# Fitting a helical minibinder to a fungal DH domain-containing protein

How does a small protein cover a helical surface on which oily side chains lie among polar and charged ones? Hydrophobic groups benefit from being shielded from water, but polar groups covered along with them need new partners. That is the problem posed by this target, a DH domain-containing protein from Agaricomycetes.

Target sequence: MVHRPSDPRLLLNLISHEKSYSKHLQSLLDSSHASLTSLSAFAATSAQPVSSVILSIVEDFSNADNALCRYKDAVDAWREQLKSLKDLETEIANIARDREILYVLNARIVFQHS

The binder has 71 residues, with an opening loop followed by two helices joined by another loop.

Starting sequence: NSGVIIKDPEARTILRGLRERALNLKEAKEAILAIFLAAGENSPPPAKRVLRDAIAIYKEIIRKIDEALGN

Modelled complex:
């Protein structure tokens, strides 16, 4: 089996971009909430049937926002998995460096006794 | 208020704007969903289900607005 070293810059870039994506999802949710609050206030002062129609649509948008919030949670969970992968790759790199140091020290000992 | 056609011009303008918002959100979510479906079994199942739920709601919003506008 051949182990292919991963490029840590690519993983870090992915983690960074998924953080930015999650931030923009939250900004969208915040803006949508403000918009729906404004529409609800407008609808509350409107005559029927306009008031009922707009409020029904606002409720549907709010339910879609709840789905989007769960989607943002999925993005955040995925990003945490990527961070765990990065931590594992760091640990593997540290172990490899420690083995390289021991190899160098062992070569010195062998050379000194030769 | 099923079957009622909204005549008020201001209300019709608002409903058309909300229709455009729902359509754009639906299309954006469909594009994301298509990526996950192309990834197949490697995509997280909760993300696909959540996107499908949102798309269904946007379709319902569009249907309600079209009904209210008499389209």
């Amino acid at each position: 089996m051949v182990h292919r070293p991963s490029d840590p810059r690519l993983l870090l870039n992915l983690i960074s971009h998924e953080k930015s994506y999650s931030k923009h999802l939250q900004s969208l949710l915040d803006s949508s909430h403000a918009s729906l609050t404004s529409l609800s206030a407008f609808a509350a002062t409107s005559a029927q049937p306009v008031s009922s129609v707009i409020l029904s649509i606002v409720e549907d948008f709010s339910n879609a926002d709840n789905a989007l919030c769960r989607y943002k949670d999925a993005v955040d969970a995925w990003r945490e998995q990527l961070k765990s992968l990065k931590d594992l790759e760091t640990e593997i790199a540290n172990i490899a460096r420690d083995r390289e140091i021991l190899y160098v020290l062992n070569a010195r000992i062998v050379f000194q006794h030769s | 208020n099923s079957g009622v056609i909204i005549k008020d011009p201001e209300a019709r303008t608002i409903l058309r704007g909300l229709r455009e918002r729902a359509l754009n959100l639906k299309e954006a979510k469909e594009a994301i969903l298509a990526i996950f479906l192309a990834a197949g079994e490697n995509s997280p199942p909760p993300a696909k289900r959540v996107l499908r739920d949102a798309i269904a709601i946007y379709k319902e919003i569009i249907r309600k607005i079209d009904e209210a506008l008499g389209n």

All structures and changes in binding described here are predictions, and none is a measurement. Each variant is made from the running best, initially the starting design, and compared with it.

## 1. Tyr58Leu

For Tyr58Leu, in the binder's second helix, the prediction is worse binding. Tyrosine rests against target Ala64, whose small side chain leaves room for a broad ring. With leucine, the binder cannot be placed reliably on the target, so there are no new contacts to inspect. The shorter, branched side chain plausibly fails to fill the same space.

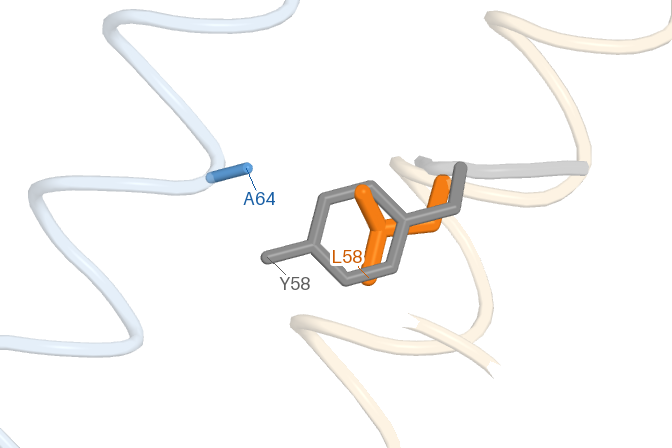
Tyr58Leu beside target Ala64, with the old side chain gray, the new one orange and the target's residues blue. In every panel, a dashed line is a polar contact in that particular model; a bond that most other predictions lack is treated as absent in the text.

## 2. Lys64His

The binder bearing Lys64His is predicted to engage the target less tightly than the running best. From the second helix, lysine makes a hydrogen bond to target Ser56 and a salt bridge with target Asp60. Histidine, shorter and mostly neutral, only grazes these two and target Ile57. Losing both polar links probably outweighs a new contact between binder Lys29 and target Leu68.

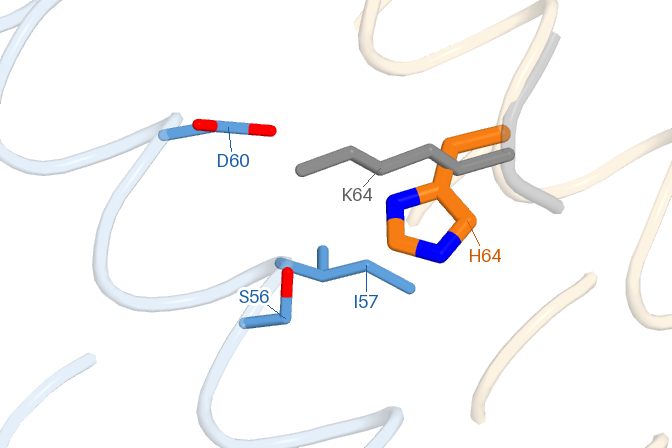
Lys64His with target Ser56, Ile57 and Asp60.

## 3. Phe36His

The computed effect of Phe36His, in the first helix, is favorable, and this variant becomes the running best. Phenylalanine lies against target Tyr71. Histidine keeps that contact and adds a hydrogen bond, which may explain the gain, since tyrosine offers both a ring and a polar group.

Elsewhere, binder Lys29 and Tyr58 gain contacts with target Leu68 and Phe61 respectively, while binder Val50 loses target Ala67. These shifts could also contribute.

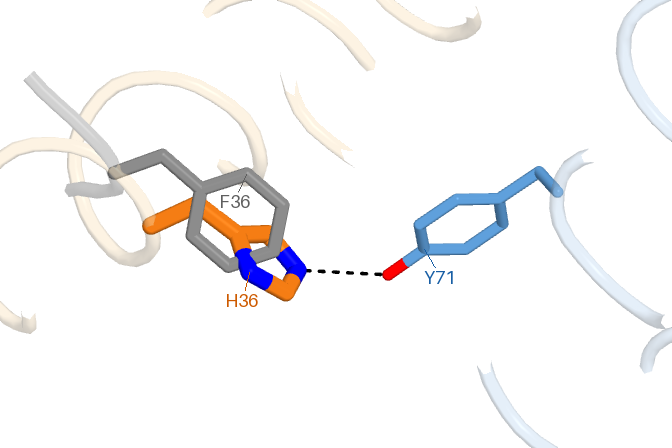
Phe36His beside target Tyr71.

## 4. Lys64Ile

Lys64Ile comes out worse in the prediction. Isoleucine settles against target Ile57 but cannot reproduce lysine's bonds to target Ser56 and Asp60, and binder Ile6 also loses contact with target Val53. Both histidine and isoleucine fall short here, which suggests that the position needs lysine's reach and positive charge.

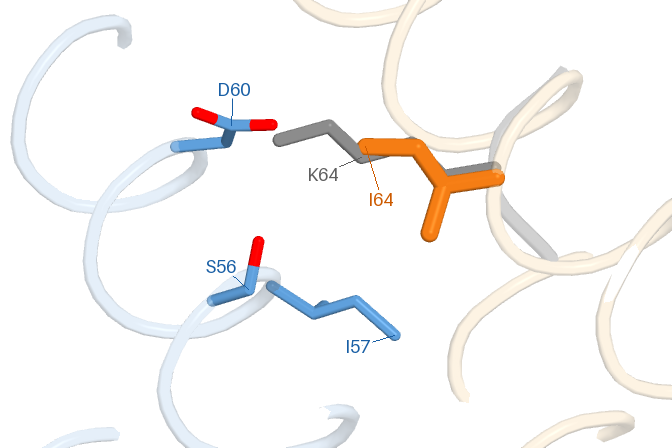
Lys64Ile with target Ser56, Ile57 and Asp60.

## 5. Ala22Leu

With Ala22Leu, in the first helix, the binder is expected to hold the target far less tightly. Alanine's methyl group sits against target Phe61, and the leucine variant yields no dependable arrangement of the complex. Crowding is the likely cause: where a methyl already reaches the target, three more carbons may force the helices apart.

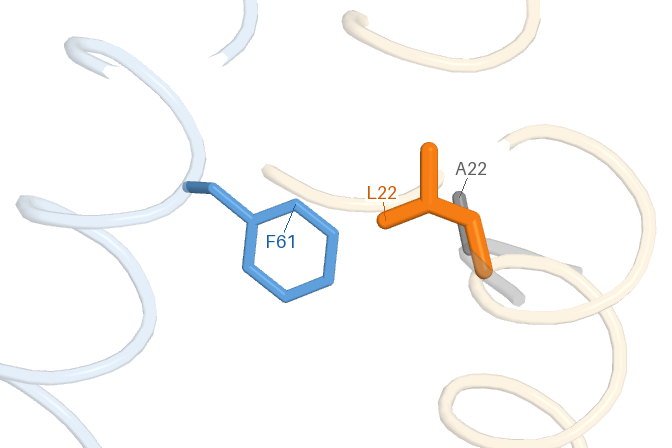
Ala22Leu beside target Phe61.

## 6. Glu10Val

Glu10Val, near the start of the first helix, has an unfavorable effect on modelled binding. Glutamate and valine both make only glancing contact with target Phe42, so the contacts do not explain the result. Valine's poorer tendency to form a helix is one possibility.

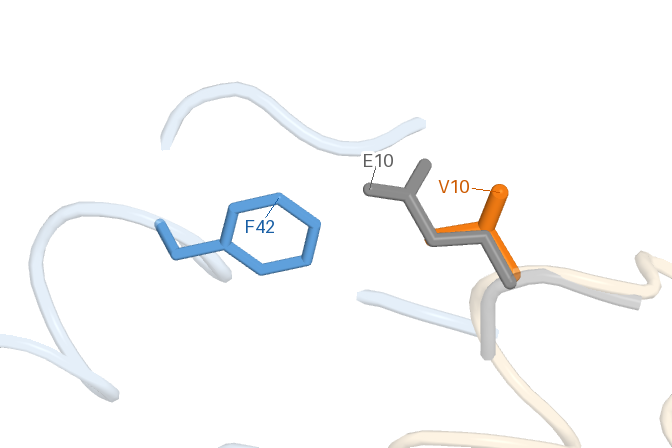
Glu10Val beside target Phe42.

## 7. Ile57Val

The computed verdict on Ile57Val, in the binder's second helix, is worse. Isoleucine spans target Asp60, Asn63 and Ala64, whereas valine, one carbon smaller, no longer reaches Asn63. Even a conservative substitution can apparently be costly when it uncovers part of a closely fitted surface.

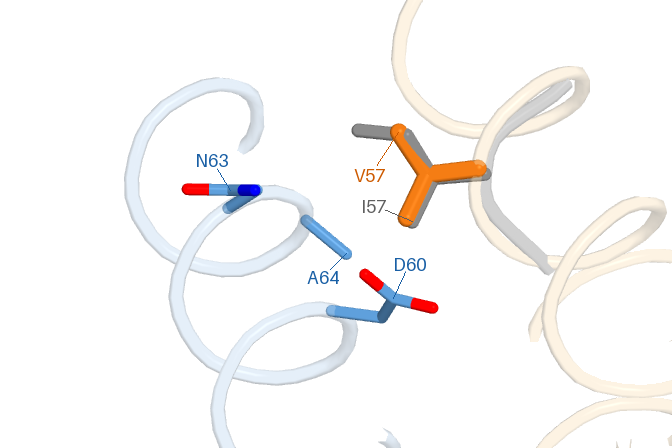
Ile57Val with target Asp60, Asn63 and Ala64.

## 8. Ile32Thr

The binder carrying Ile32Thr is predicted to engage the target more tightly, and it becomes the running best, with His36 retained. In the first helix, isoleucine brushes target Tyr21 and Tyr71, while threonine brushes only Tyr71. Such light contacts give no clear explanation, though a smaller, more polar side chain may suit a partly exposed edge.

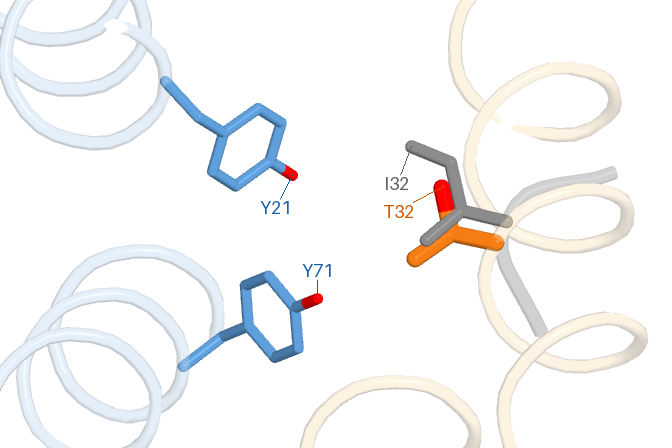
Ile32Thr with target Tyr21 and Tyr71.

## 9. Asn42Asp

Asn42Asp, in the loop between the helices, has essentially no effect on predicted binding and is not kept. Asparagine lightly touches target Trp78, and the aspartate variant makes a backbone hydrogen bond to it. An added hydrogen bond need not bring a net gain, perhaps because its partners can bond to water just as well.

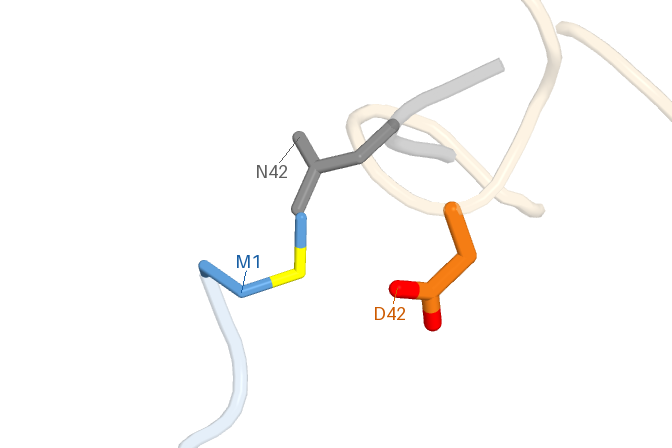
Asn42Asp shown with target Met1.

## 10. Leu15His and Leu51Asp

For Leu15His with Leu51Asp, the prediction is far worse. In the first helix, Leu15 skims target Val53, Ile54 and Ile57, and in the second, Leu51 presses against target Tyr71. The variant has no trustworthy bound structure. Both substitutions put polar groups into hydrophobic surroundings, where shedding water is expensive, but the pair cannot tell us how much each contributes.

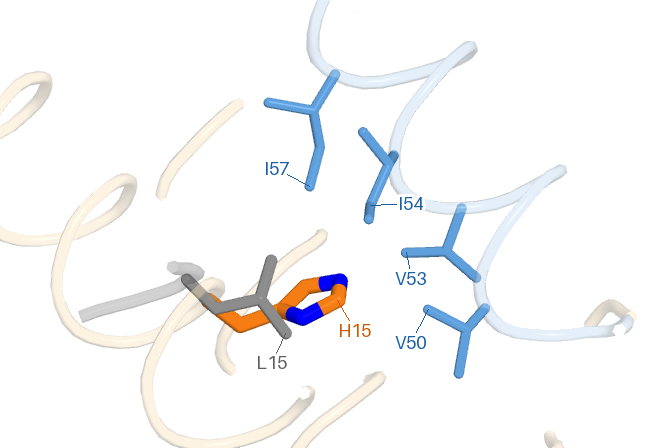
Leu15His with target Val50, Val53, Ile54 and Ile57.

## 11. Ile6Leu and Glu41Pro

The binder bearing Ile6Leu and Glu41Pro is expected to bind about as tightly as the running best, which stays unchanged. In the opening loop, leucine covers target Pro49, Val50 and Val53 just as isoleucine does. In the connecting loop, neither glutamate nor proline has a lasting target contact. The tie fits an interface that has hardly changed.

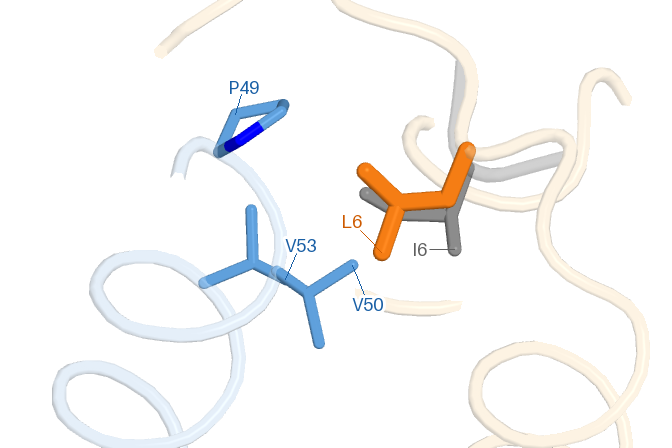
Ile6Leu with target Pro49, Val50 and Val53.

## 12. Glu60Tyr

The modelled effect of Glu60Tyr, in the second helix, is neutral, so glutamate stays. Glutamate scarcely meets target Asp60, whereas tyrosine lies against it. Neither the added contact nor the removal of a negative charge brings a benefit, possibly because this position remains largely exposed to water.

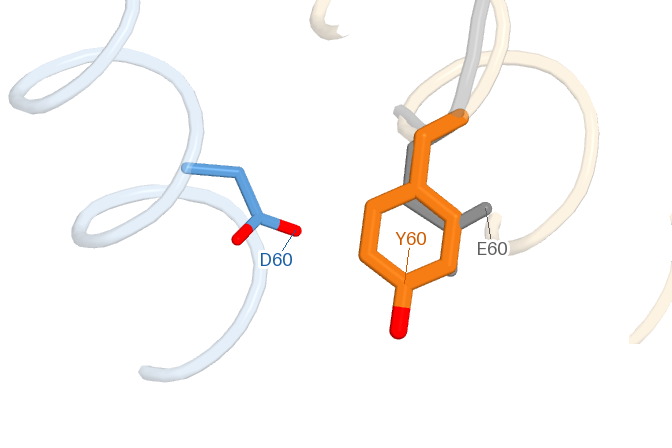
Glu60Tyr beside target Asp60.

## 13. Ile57His and Ile65Tyr

Ile57His with Ile65Tyr, both in the second helix, comes out far worse in the prediction. Histidine keeps contact with target Asn63 and Ala64 but loses Asp60. Binder Ile65 rests on target Ile57, while its tyrosine replacement finds no stable partner. Binder Glu60 also ends up near the like-charged target Asp60. Lost packing and repulsion could both matter, and neither substitution can be blamed individually.

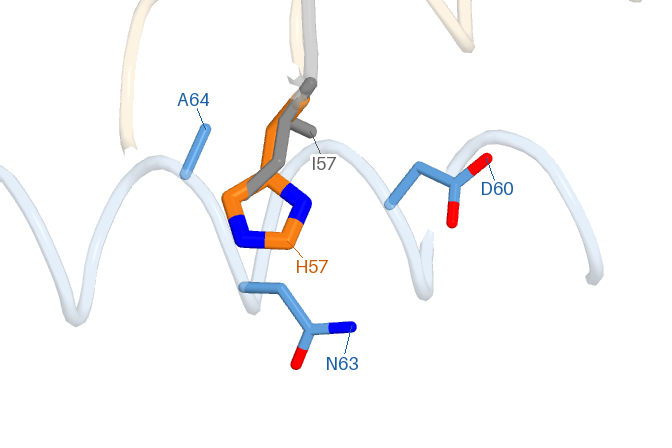
Ile57His with target Asp60, Asn63 and Ala64.

## 14. Leu51Arg

With Leu51Arg, the binder is predicted to engage the target far less tightly. Arginine keeps leucine's contact with target Tyr71 and adds a hydrogen bond to it, and binder Val50 regains target Ala67. However, binder His36 loses its own hydrogen bond to that tyrosine.

One bond is thus exchanged for another, probably at the price of partly burying a charge. This reading also fits the earlier variant containing Leu51Asp.

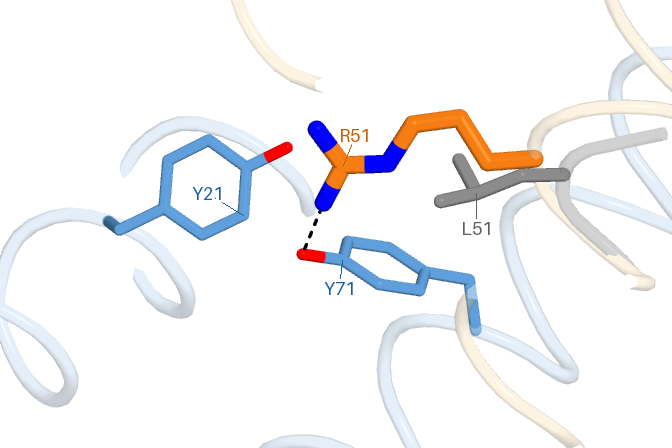
Leu51Arg with target Tyr21 and Tyr71.

## 15. Lys29Ser and Val50Ala

Together, Lys29Ser and Val50Ala have a favorable effect on computed binding, and both join the running best. In the first helix, serine only grazes target Leu68, which lysine contacts more fully. In the second, alanine preserves valine's contacts with target Arg70 and Tyr71. Binder Thr32 now sits against that tyrosine too.

Smaller side chains may let the binder settle closer, and alanine suits a helix better than valine does, but the credit belongs to the pair.

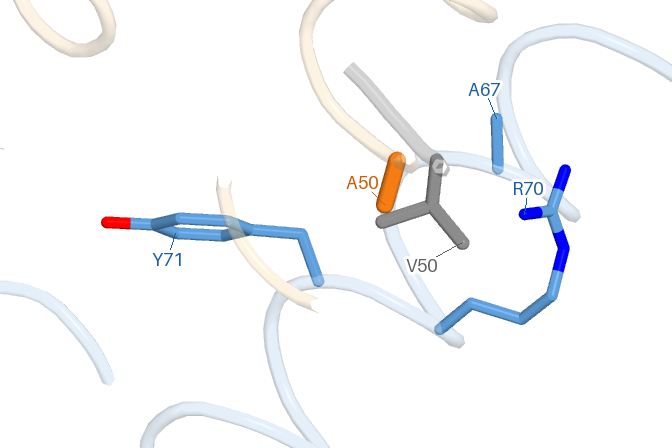
Val50Ala with target Ala67, Arg70 and Tyr71.

## 16. Glu41Lys

For Glu41Lys, the prediction is no real difference, and the substitution is dropped. In the current running best, this loop glutamate touches target Met1, while lysine makes no persistent contact. Reversing the charge and losing that contact at no evident cost suggests that the position contributes little.

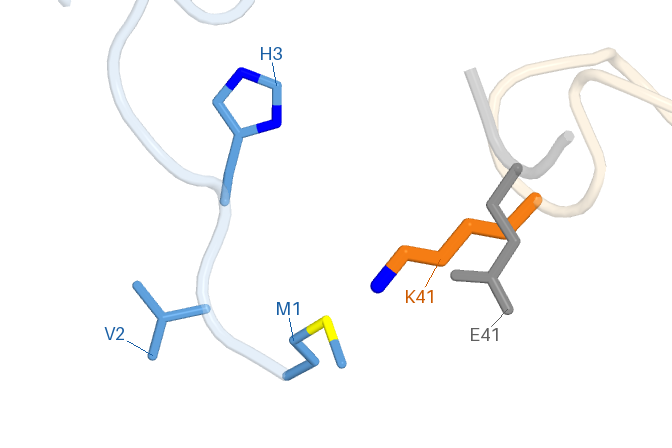
Glu41Lys with target Met1, Val2 and His3.

## 17. Ala11Glu and Ile61Val

The binder carrying Ala11Glu and Ile61Val is modelled as binding about as tightly as the running best, and neither substitution is kept. In the first helix, glutamate retains alanine's contact with target Val50. In the second, valine retains isoleucine's contacts with target Asp60 and Phe61.

Binder Leu25 takes over from Leu18 against target Phe61, and binder Ile6 loses target Val53. The packing seems able to adjust, although opposing effects of the two substitutions could also cancel.

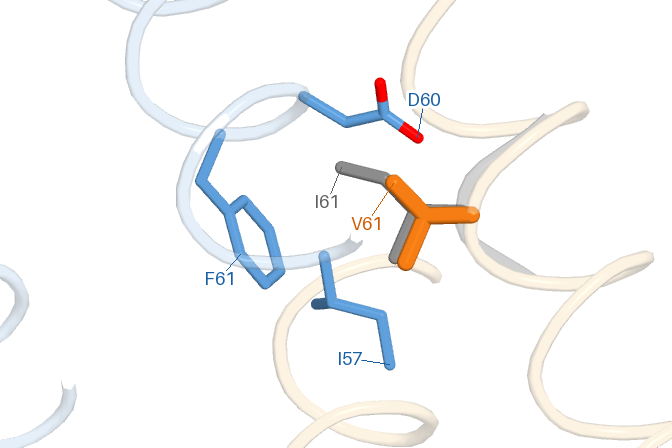
Ile61Val with target Ile57, Asp60 and Phe61.

## 18. Asn42Leu and Glu60Leu

Asn42Leu with Glu60Leu has no appreciable effect on predicted binding, so the running best stands. Binder Asn42 by now makes a backbone hydrogen bond to target Trp78, and leucine preserves it. At binder position 60, leucine is as marginal to target Asp60 as glutamate is. Taken with the earlier single substitutions, this suggests that both positions are permissive.

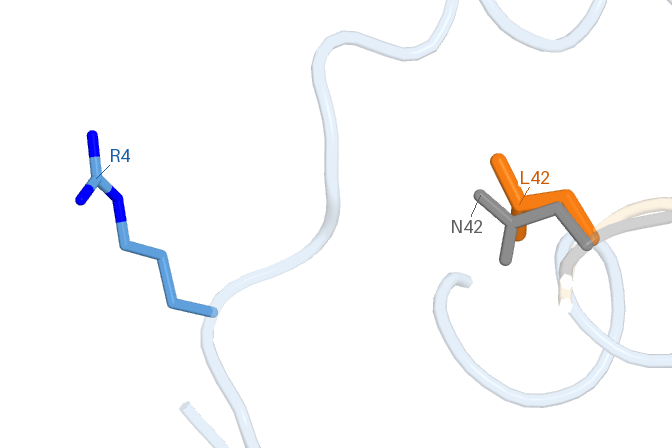
Asn42Leu shown with target Arg4.

## 19. Ile6Trp

Ile6Trp comes out about level in the prediction and is not carried forward. Isoleucine covers target Pro49, Val50 and Val53, whereas tryptophan keeps no consistent contact, and binder Val4 loses target Pro49 as well. The contacts alone would suggest a loss, so the opening loop may contribute less than its packing implies.

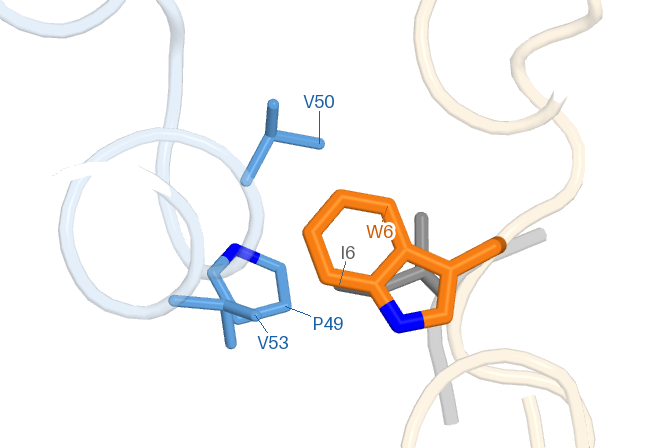
Ile6Trp with target Pro49, Val50 and Val53.

## The overall best design

The best design is variant 15, which carries Lys29Ser, Ile32Thr, Phe36His and Val50Ala. Its predicted binding is far better than that of the starting design, and its interface is modelled with confidence.

Final sequence: NSGVIIKDPEARTILRGLRERALNLKEASEATLAIHLAAGENSPPPAKRALRDAIAIYKEIIRKIDEALGN

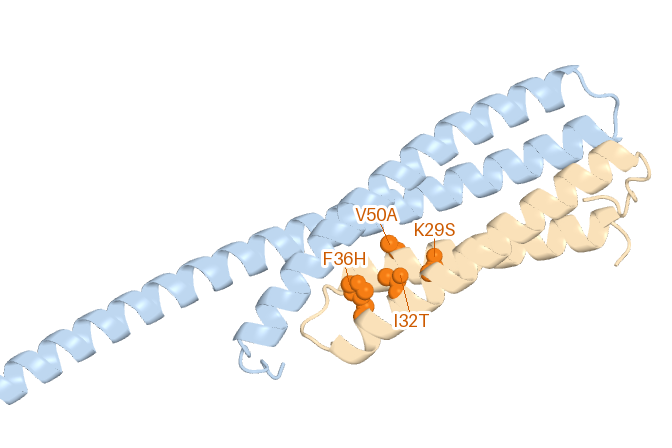
The whole final complex, with the target pale blue, the binder pale orange and the side chains that differ from the start as orange spheres.

## What this target wants from a binder

Around target Tyr71, the predictions favor close, uncharged packing with a well-placed hydrogen bond. Binder His36 supplies the bond, Leu51 supplies a hydrophobic surface, and the small Thr32, Ala47 and Ala50 complete the surroundings. Ala50 is favored together with Ser29, and their separate contributions are unknown.

Around target Phe61 and Ala64, they favor side chains matched in size to the surface: a small alanine at binder position 22, a tyrosine ring at 58 and the full length of isoleucine at 57. Binder Leu18, Ile61 and Ile65 extend this hydrophobic face.

Among the polar contacts, they favor a long, positive side chain at binder position 64, where lysine reaches target Ser56 and Asp60. Binder Arg21 also bonds to target Ser35, and binder Asp53 pairs with target Arg70, though no variant tests either. Binder positions 6, 41, 42 and 60 appear tolerant of varied side chains.

The predictions argue against added bulk at binder position 22, charge at 51, smaller side chains at 57 or 58, valine at 10 and loss of the lysine at 64. They also argue against adding a contact at the expense of a well-placed one that is already there.